Side-chain substitutions in a nanobody against UPF0235 protein DRI91_05080

The site on UPF0235 protein DRI91_05080, from an Aquificota bacterium, mixes aliphatic side chains with lysines, acidic residues and exposed backbone. A binder must cover the nonpolar patches while compensating the polar groups it removes from water. All structures and binding outcomes here are predictions, unsupported by experimental affinity data.

Target sequence: MVSWYREGNRGTIIKVKVIPRSSKPGVQGVEGEYLKVRLKSPPVEGKANRELVEVLAKVLGVSKGQVEIIRGVKGRVKEVMLSGVRPEELEDLA

Starting nanobody: QVQLVESGGGLVQAGGSLRLSCAASGLIFDDYVMGWFRQAPGKEREFVAAITFLDKTRYADSVKGRFTISRDNSKNTQYLQMNSLKPEDTAVYYCAAKRGVLRLELFPYGYWGQGTQVTVSS

A model of the two together, with the target as the first chain:
């Protein structure tokens, strides 16, 4: 089983690893089974999660309403639903 | 104020080459996808190529293998190397920029240059 993303029922689910307290927020790239995303926020749940949604929406060019954290497994590892995004559209990201 | 300025267009014989440049000001390439579109008279604007800030590239099928997009972030400039040109490549070529890496072939690109004419004679 590959991969940092999989089909979901309303779009695509991505696996994200957060790198907190970064001076330059944005997508770092794919490493292993994760999309690595740098955030400015400290690892305070509410702030980091809001920033993650904002960073992903900006980088992917989708609305914030299309980005939903559906599972926050083990702190820095999260699963994120990208509504209305097909898996093949993610081929250009990494 | 964001500006995109194309250069390098002109008249070239079929089979020849041209290199287009697009210099940007007022934006920083770190956050943007840079693209090229073209429009022939009486036709709809069509996607040619795009490059992401992670250096992933996408090409229209009609230009694959002949055109190469690249960028130099230190000069805030992107390039389109066009080889093996055909009369069908005759068009005004537009530099464009957008946020977001999804759907590189589609809208919306938020910023556009004024275009540069490329004419390929047979």
């Amino acid at each position: 089983m590959v991969s940092w993303y999989r089909e979901g029922n309303r779009g695509t689910i991505i696996k994200v690893k957060v790198i907190p307290r970064s001076s330059k927020p944005g997508v770092q790239g794919v490493e292993g089974e994760y999309l690595k995303v740098r955030l400015k926020s400290p690892p305070v749940e509410g702030k980091a999660n809001r920033e993650l949604v904002e960073v992903l929406a900006k980088v992917l060019g989708v609305s914030k309403g299309q980005v939903e954290i559906i599972r926050g497994v083990k702190g820095r590892v999260k699963e994120v639903m990208l509504s209305g995004v097909r898996p093949e559209e993610l081929e250009d990201l990494a | 104020q964001v500006q995109l300025v194309e250069s390098g267009g002109g008249l070239v014989q079929a089979g020849g080459s041209l290199r287009l440049s697009c210099a940007a000001s007022g934006l920083i390439f770190d956050d943007y996808v840079m693209g090229w579109f073209r429009q022939a008279p009486g036709k709809e604007r069509e996607f040619v190529a795009a490059i992401t800030f992670l250096d992933k590239t996408r090409y229209a099928d009609s230009v694959k293998g002949r055109f190469t997009i690249s960028r130099d972030n230190s000069k805030n400039t992107q390039y389109l190397q066009m080889n093996s040109l055909k009369p069908e490549d005759t068009a005004v070529y537009y530099c464009a920029a957008k946020r977001g890496v999804l759907r590189l072939e589609l809208f919306p690109y938020g910023y556009w240059g004024q275009g540069t004419q490329v004419t390929v004679s047979s």

Numbering is sequential along each chain, not by an antibody scheme. Initially, binder CDR1 pairs with target Lys24 and helical Lys58, while CDR2 and CDR3 meet the helical stretches around target Val59–Leu60 and Glu89–Leu93. Each round alters the binder, starting from the best design so far, and is compared with that design.

1. Asp30Tyr (CDR1) and Arg58Asn (CDR2) replace salt-bridge partners of target Lys24 and Asp92, respectively, while Gly100Tyr (CDR3) enlarges a residue grazing target Lys58–Gly61. Predicted binding is reduced. The variant has no reliable pose, so lost charge pairing cannot be distinguished from crowding at position 100.

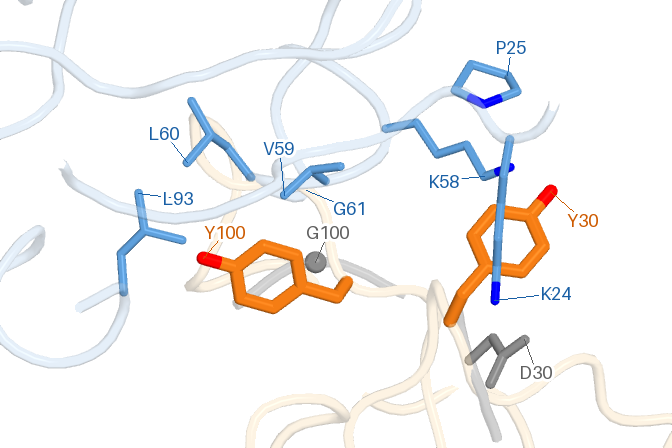
Asp30Tyr and Gly100Tyr, overlaid on the earlier pose near target Lys24 and Lys58–Gly61, with old side chains gray, new ones orange and target residues blue. Throughout, dashed lines are the polar contacts of just the one model drawn; the text counts only contacts that most of the models share.

2. Leu54Met changes a CDR2 residue resting on target Leu93, and Gly100Asp adds charge beside target Lys58–Gly61. The pair ranks worse. No binding geometry is confidently predicted; a carboxylate may sit poorly near backbone carbonyls, but its effect is not isolated.

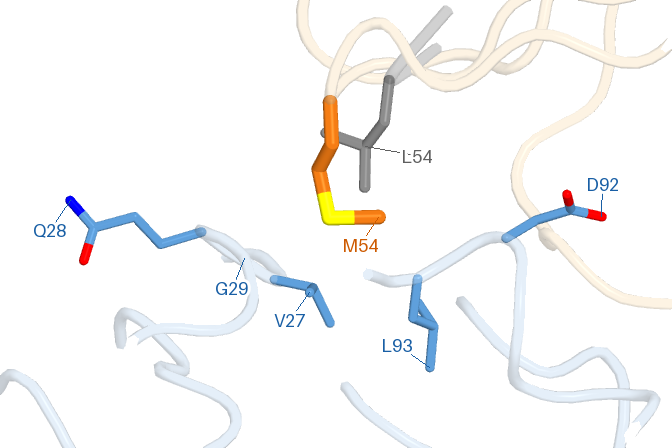
Leu54Met near target Val27–Gly29, Asp92 and Leu93.

3. Phe53Asn removes a CDR2 ring from target Val59. Leu102Pro replaces a CDR3 residue that packs against target Leu60, Val85 and Glu89 and shares a backbone hydrogen bond with Leu60. This variant is inferior by the score. Its placement is uncertain, possibly because proline restricts the loop and has no amide hydrogen to donate.

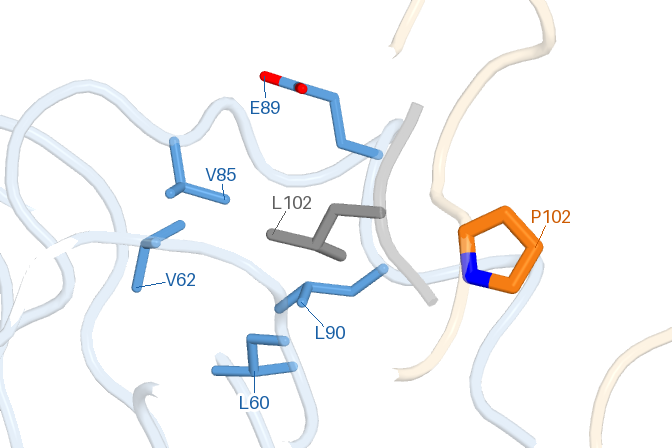
Leu102Pro, overlaid on the earlier pose, near target Leu60, Val85 and Glu89.

4. Phe53Gly and Leu54Ile alter the contacts with target Val59 and Leu93, and Arg103Gln neutralizes the CDR3 partner of target Glu89. Predicted binding is reduced, and the model settles on no clear pose. Giving up both nonpolar surface and a salt bridge may be too costly.

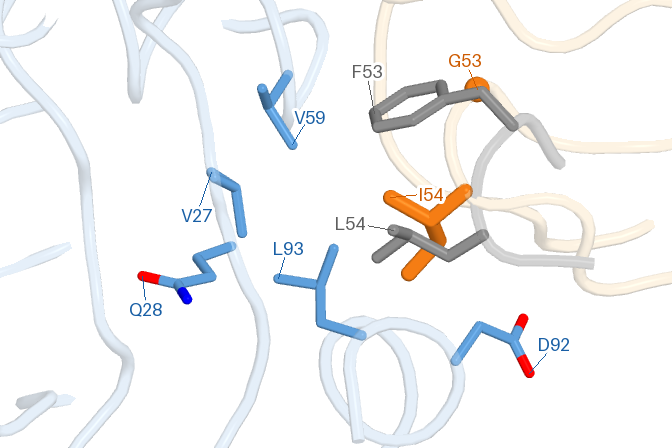
Phe53Gly and Leu54Ile near target Val27, Val59 and Leu93.

5. Phe53Asn, again replacing the ring on target Val59, comes with Leu106Arg and Pro108Gly, at positions without stable target contact. Predicted binding is essentially unchanged, and the starting design stays. None of the new residues engages the target steadily. Binder Leu54 shifts from target Leu93 to Val27, and binder Lys56 leaves target Asp92. The ring appears dispensable here, which casts suspicion on the proline in round 3.

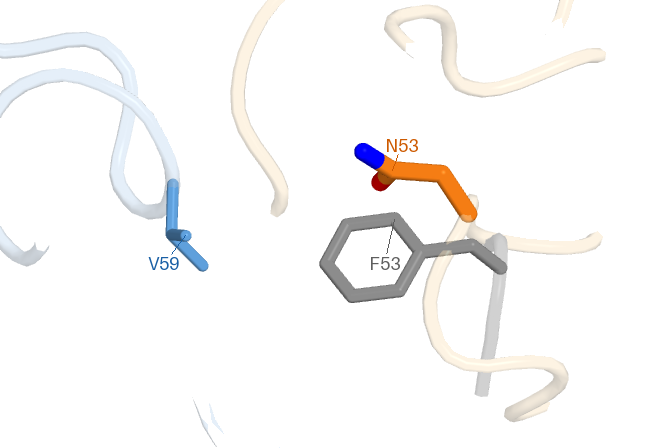
Phe53Asn beside target Val59.

6. Leu102Ile changes the branching of the residue against target Leu60, Val85 and Glu89, and Leu106Glu charges a position with no lasting contact. Predicted binding is improved, and both are carried forward. Ile102 keeps the packing but loses the backbone hydrogen bond to target Leu60, Glu106 makes no steady contact, and binder Lys56 gains a hydrogen bond to the target Ala94 backbone. A small adjustment of fit could explain the gain, though neither substitution can be credited alone.

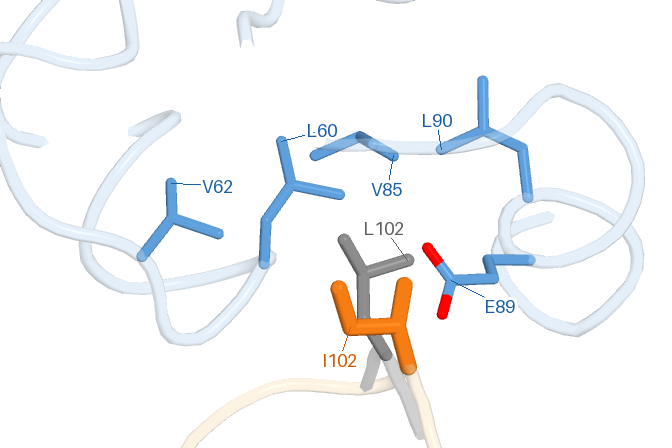
Leu102Ile among target Leu60, Val85 and Glu89.

7. Lys56Val shortens the residue that lies on target Asp92 and Ala94 and bonds to the Ala94 backbone. Gly100Trp adds bulk beside target Lys58–Gly61, and Leu104His alters another contact with Asp92. The variant ranks far worse, with no dependable pose. Valine cannot reproduce lysine's side-chain hydrogen bond, and tryptophan may crowd the interface.

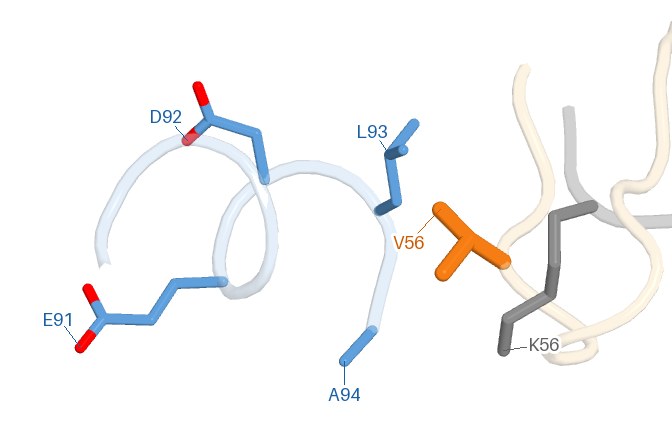
Lys56Val near target Glu91–Ala94.

8. Val33Arg changes a CDR1 position lacking steady contact. Val101Ile enlarges a residue that packs on target Leu93 and bonds backbone to backbone with Val59, and Ile102Leu restores leucine against target Leu60, Val85 and Glu89. Predicted binding is greatly reduced, and the complex is poorly defined. Since leucine worked in the starting design, Arg33 or Ile101 is the likelier cause.

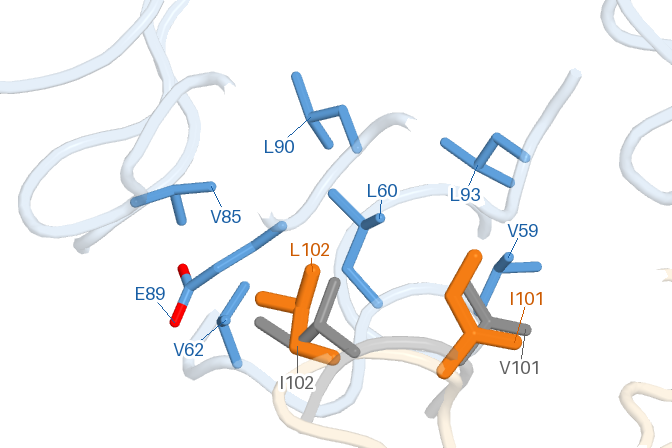
Val101Ile and Ile102Leu near target Val59, Leu60, Val85 and Leu93.

9. Val101Ser and Ile102Val shrink the CDR3 residues covering target Leu93 and the Leu60–Val85 patch. By the score, the result is far inferior. No convincing pose emerges, plausibly because too little nonpolar surface remains to seat the loop.

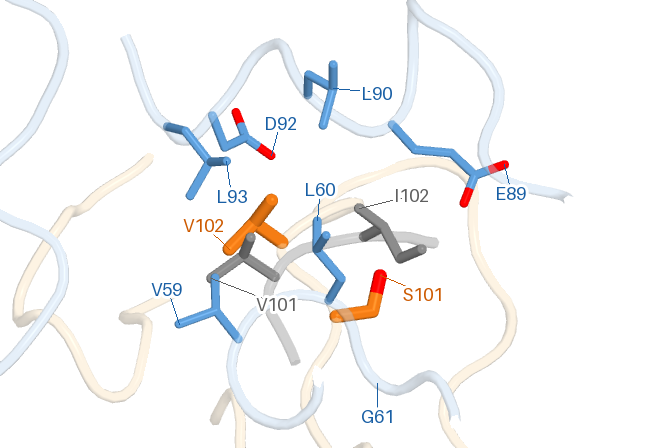
Val101Ser and Ile102Val near target Val59, Leu60 and Leu93.

10. Arg58Asp reverses the charge paired with target Asp92, and Gly100Ile adds a branched residue beside target Lys58–Gly61. Arg103Lys replaces a residue that packs and pairs with target Glu89 and bonds to the Gly84 backbone. This combination ranks much worse and cannot be placed confidently. Repulsion between binder Asp58 and target Asp92 is one possible cause.

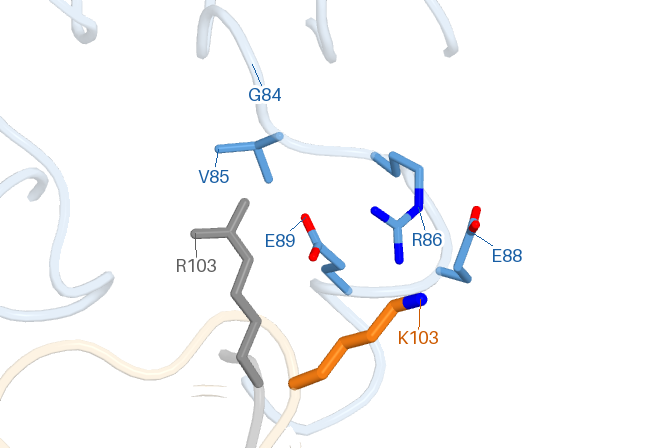
Arg103Lys, overlaid on the earlier pose, near target Gly84 and Glu89.

11. Thr52Lys lengthens a CDR2 residue that just brushes target Asp92, and Arg58His replaces that aspartate's salt-bridge partner. Predicted binding is sharply reduced, leaving the pose unresolved. Moving the positive charge to position 52 apparently does not compensate, perhaps for lack of room.

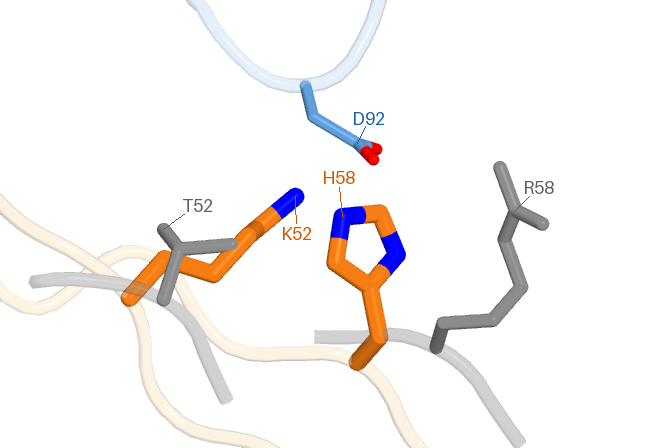
Thr52Lys and Arg58His beside target Asp92.

12. Asp31Gln removes a CDR1 salt bridge to target Lys58, Gly100Gln adds a neutral polar chain beside target Lys58–Gly61, and Ile102Arg replaces the residue against target Leu60, Val85 and Glu89. The variant is superior by the score and becomes the best design so far. Gln31 grazes target Pro25, Gln100 rests on Gly61, and Arg102 bonds to the Leu60 backbone while packing and pairing with Glu89. Binder Leu54 also reaches target Gln28 and Gly29, and binder Val101 reaches Asp92, though binder Arg103 releases Gly84. Arginine probably suits this spot by serving both backbone and carboxylate, but the three substitutions share the credit.

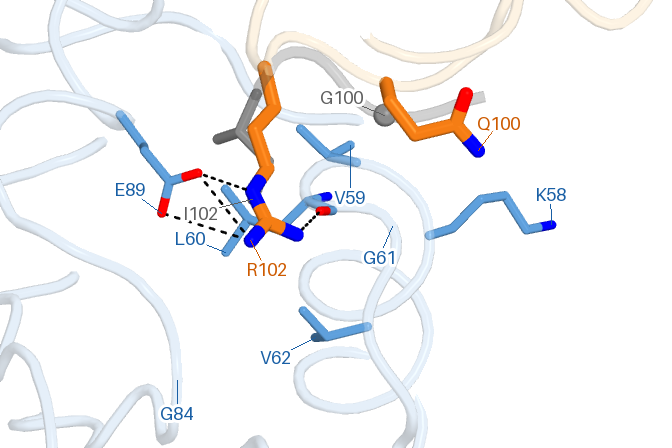
Gly100Gln and Ile102Arg near target Leu60, Gly61 and Glu89.

13. Gln31Trp enlarges the residue skimming target Pro25, and Arg102Lys changes the partner of the target Leu60 backbone and Glu89. Predicted binding is markedly reduced. Trp31 packs on target Pro25 and Gly26. Lys102 keeps the salt bridge but loses the backbone bond and packing, while binder Arg103 loses its own bridge to Glu89. Charge alone seems insufficient at 102, although tryptophan could also be responsible.

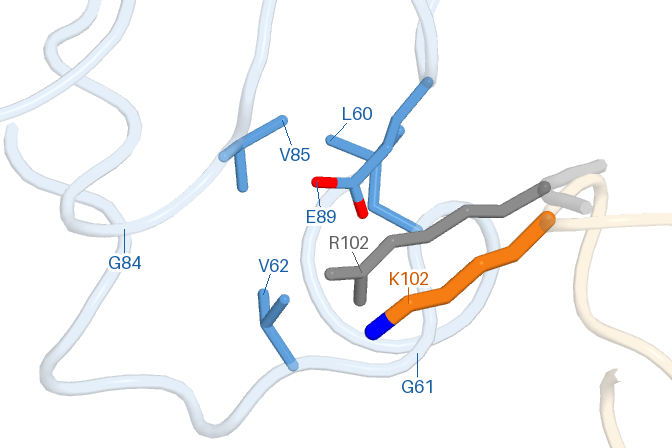
Arg102Lys near target Leu60, Gly61 and Glu89.

14. Asp30Gly removes the salt bridge to target Lys24, and Lys56Leu replaces the hydrogen-bond donor to the target Ala94 backbone. The pair ranks worse. Gly30 makes no steady contact, Leu56 packs along target Asp92–Ala94 without that bond, and binder Arg103 no longer pairs with target Glu89. The added packing probably fails to repay the lost polar interactions.

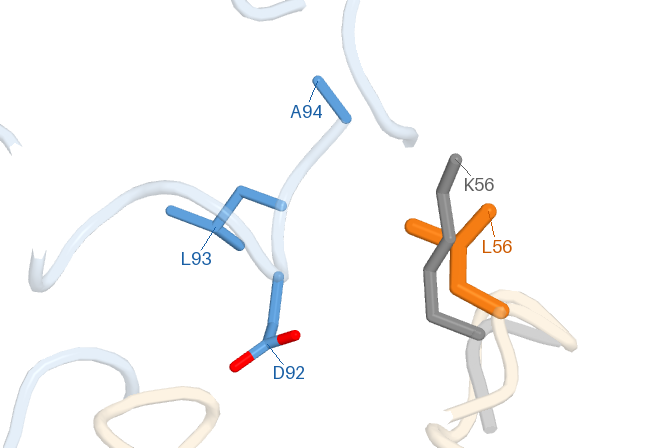
Lys56Leu against target Asp92, Leu93 and Ala94.

15. Asp30Tyr and Arg103Lys replace the salt-bridge partners of target Lys24 and Glu89, respectively. Predicted binding is improved, and both are retained. Tyr30 packs on target Lys24 and bonds to the Pro25 backbone, as binder Gln31 now also does, while Lys103 has no stable contact. A ring lying along lysine's aliphatic chain may more than replace an exposed ion pair. Both substitutions appeared in poorer variants (rounds 1 and 10), so their companions or background evidently matter.

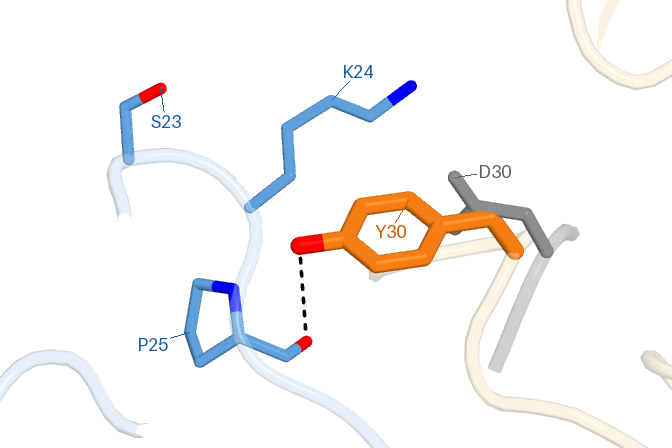
Asp30Tyr beside target Ser23, Lys24 and Pro25.

16. Leu54Tyr enlarges the residue between target Gln28, Gly29 and Leu93, and Arg99Val removes a CDR3 charge that packs against the like-charged target Lys58. The variant is much inferior by the score. Yet Tyr54 adds packing on target Val27 and bonds to the Asp92 and Leu93 backbone, and Val99 still touches Lys58. Binder Gln31 trades target Pro25 for Lys58, and binder Val101 loses its packing on target Val59. These contacts do not readily explain so large a drop.

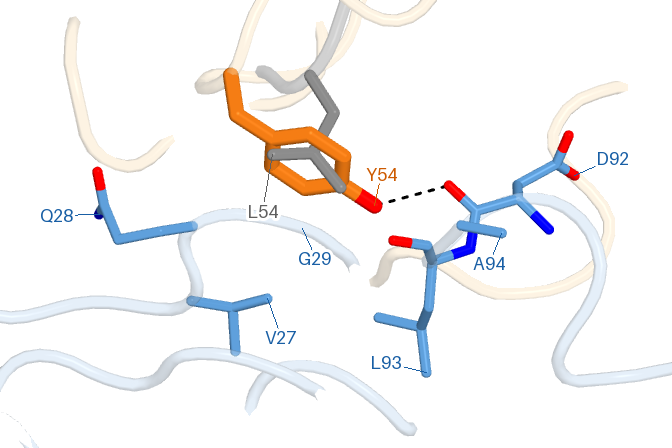
Leu54Tyr between target Val27–Gly29 and Asp92–Ala94.

17. Leu54Met, Arg99Met and Leu104Ile alter the residues against target Gln28, Gly29 and Leu93, against Lys58, and against Asp92, respectively. The design ranks worse. All keep their packing partners, so the contacts leave the cause unclear. As in round 16, removing the like charge at 99 brings no net benefit.

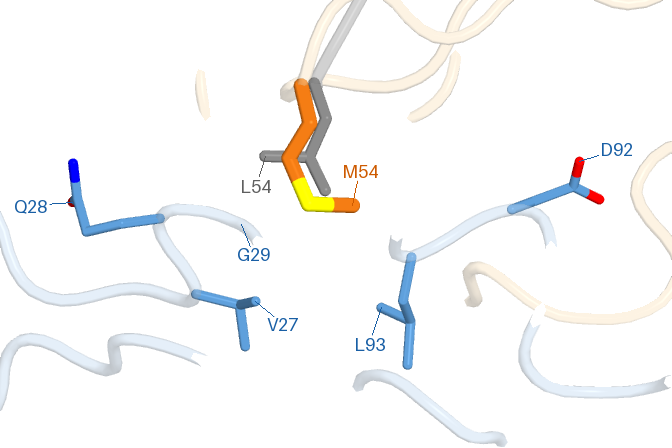
Leu54Met near target Gln28, Gly29 and Leu93.

18. Arg58Leu removes salt bridges to target Glu91 and Asp92, and Gln100Thr shortens a residue now lying on target Val59. Predicted binding is improved, and both are kept. Leu58 has no steady contact, whereas Thr100 bonds to the backbone of target Val59 and Gly61 and packs on Gly61. Binder Arg102 moves onto Gly61, giving up its Leu60 hydrogen bond and Glu89 salt bridge. A short hydroxyl-bearing residue plausibly fits this helix end well, although its contribution is not separated from that of Leu58.

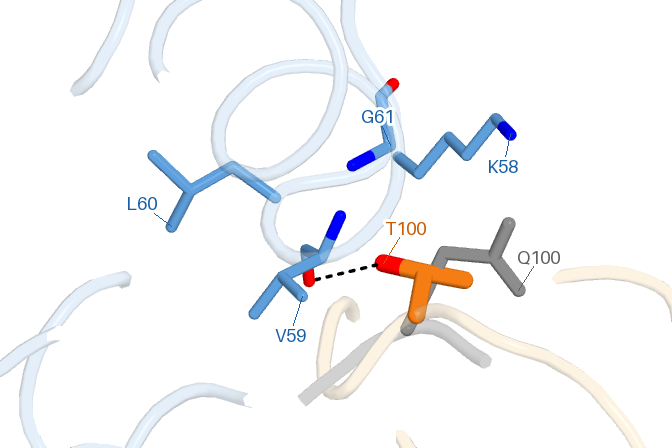
Gln100Thr beside target Lys58–Gly61.

The round 18 design is the best overall, ranking far better than the start, with a confidently predicted interface. It carries Asp30Tyr, Asp31Gln, Arg58Leu, Gly100Thr, Leu102Arg, Arg103Lys and Leu106Glu.

Final nanobody: QVQLVESGGGLVQAGGSLRLSCAASGLIFYQYVMGWFRQAPGKEREFVAAITFLDKTLYADSVKGRFTISRDNSKNTQYLQMNSLKPEDTAVYYCAAKRTVRKLEEFPYGYWGQGTQVTVSS

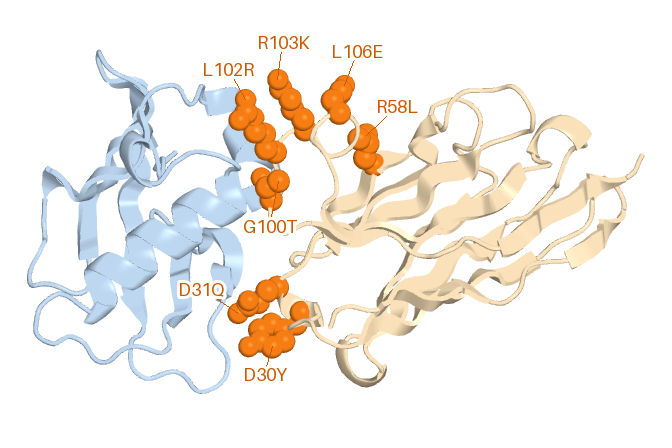
The final complex, with the target pale blue, the binder pale orange and side chains differing from the start as orange spheres.

The predictions favor a binder that combines packing with hydrogen bonds to the target's backbone; the starting salt bridges all prove expendable in some context. In CDR3, they favor small, polar Thr100 at target Val59 and Gly61, compact Val101 bonded to Val59 and lying on Asp92 and Leu93, and long, hydrogen-bonding Arg102 at Leu60 and Gly61. Binder Arg99 remains against target Lys58 despite the like charge. In CDR1, aromatic Tyr30 covers target Lys24 and joins neutral, polar Gln31 in bonding to the Pro25 backbone. In CDR2, nonpolar Phe53 covers target Val27 and Val59, Leu54 spans Gln28, Gly29 and Leu93, and Lys56 donates a hydrogen bond to Ala94.

The predictions disfavor variants with aromatic, acidic or bulky aliphatic residues at binder position 100, proline, valine or lysine at 102, aliphatic residues at 56, or the replacements tried at 54, 99 and 101. Because every substitution comes with others, these cautions apply to combinations rather than to single residues.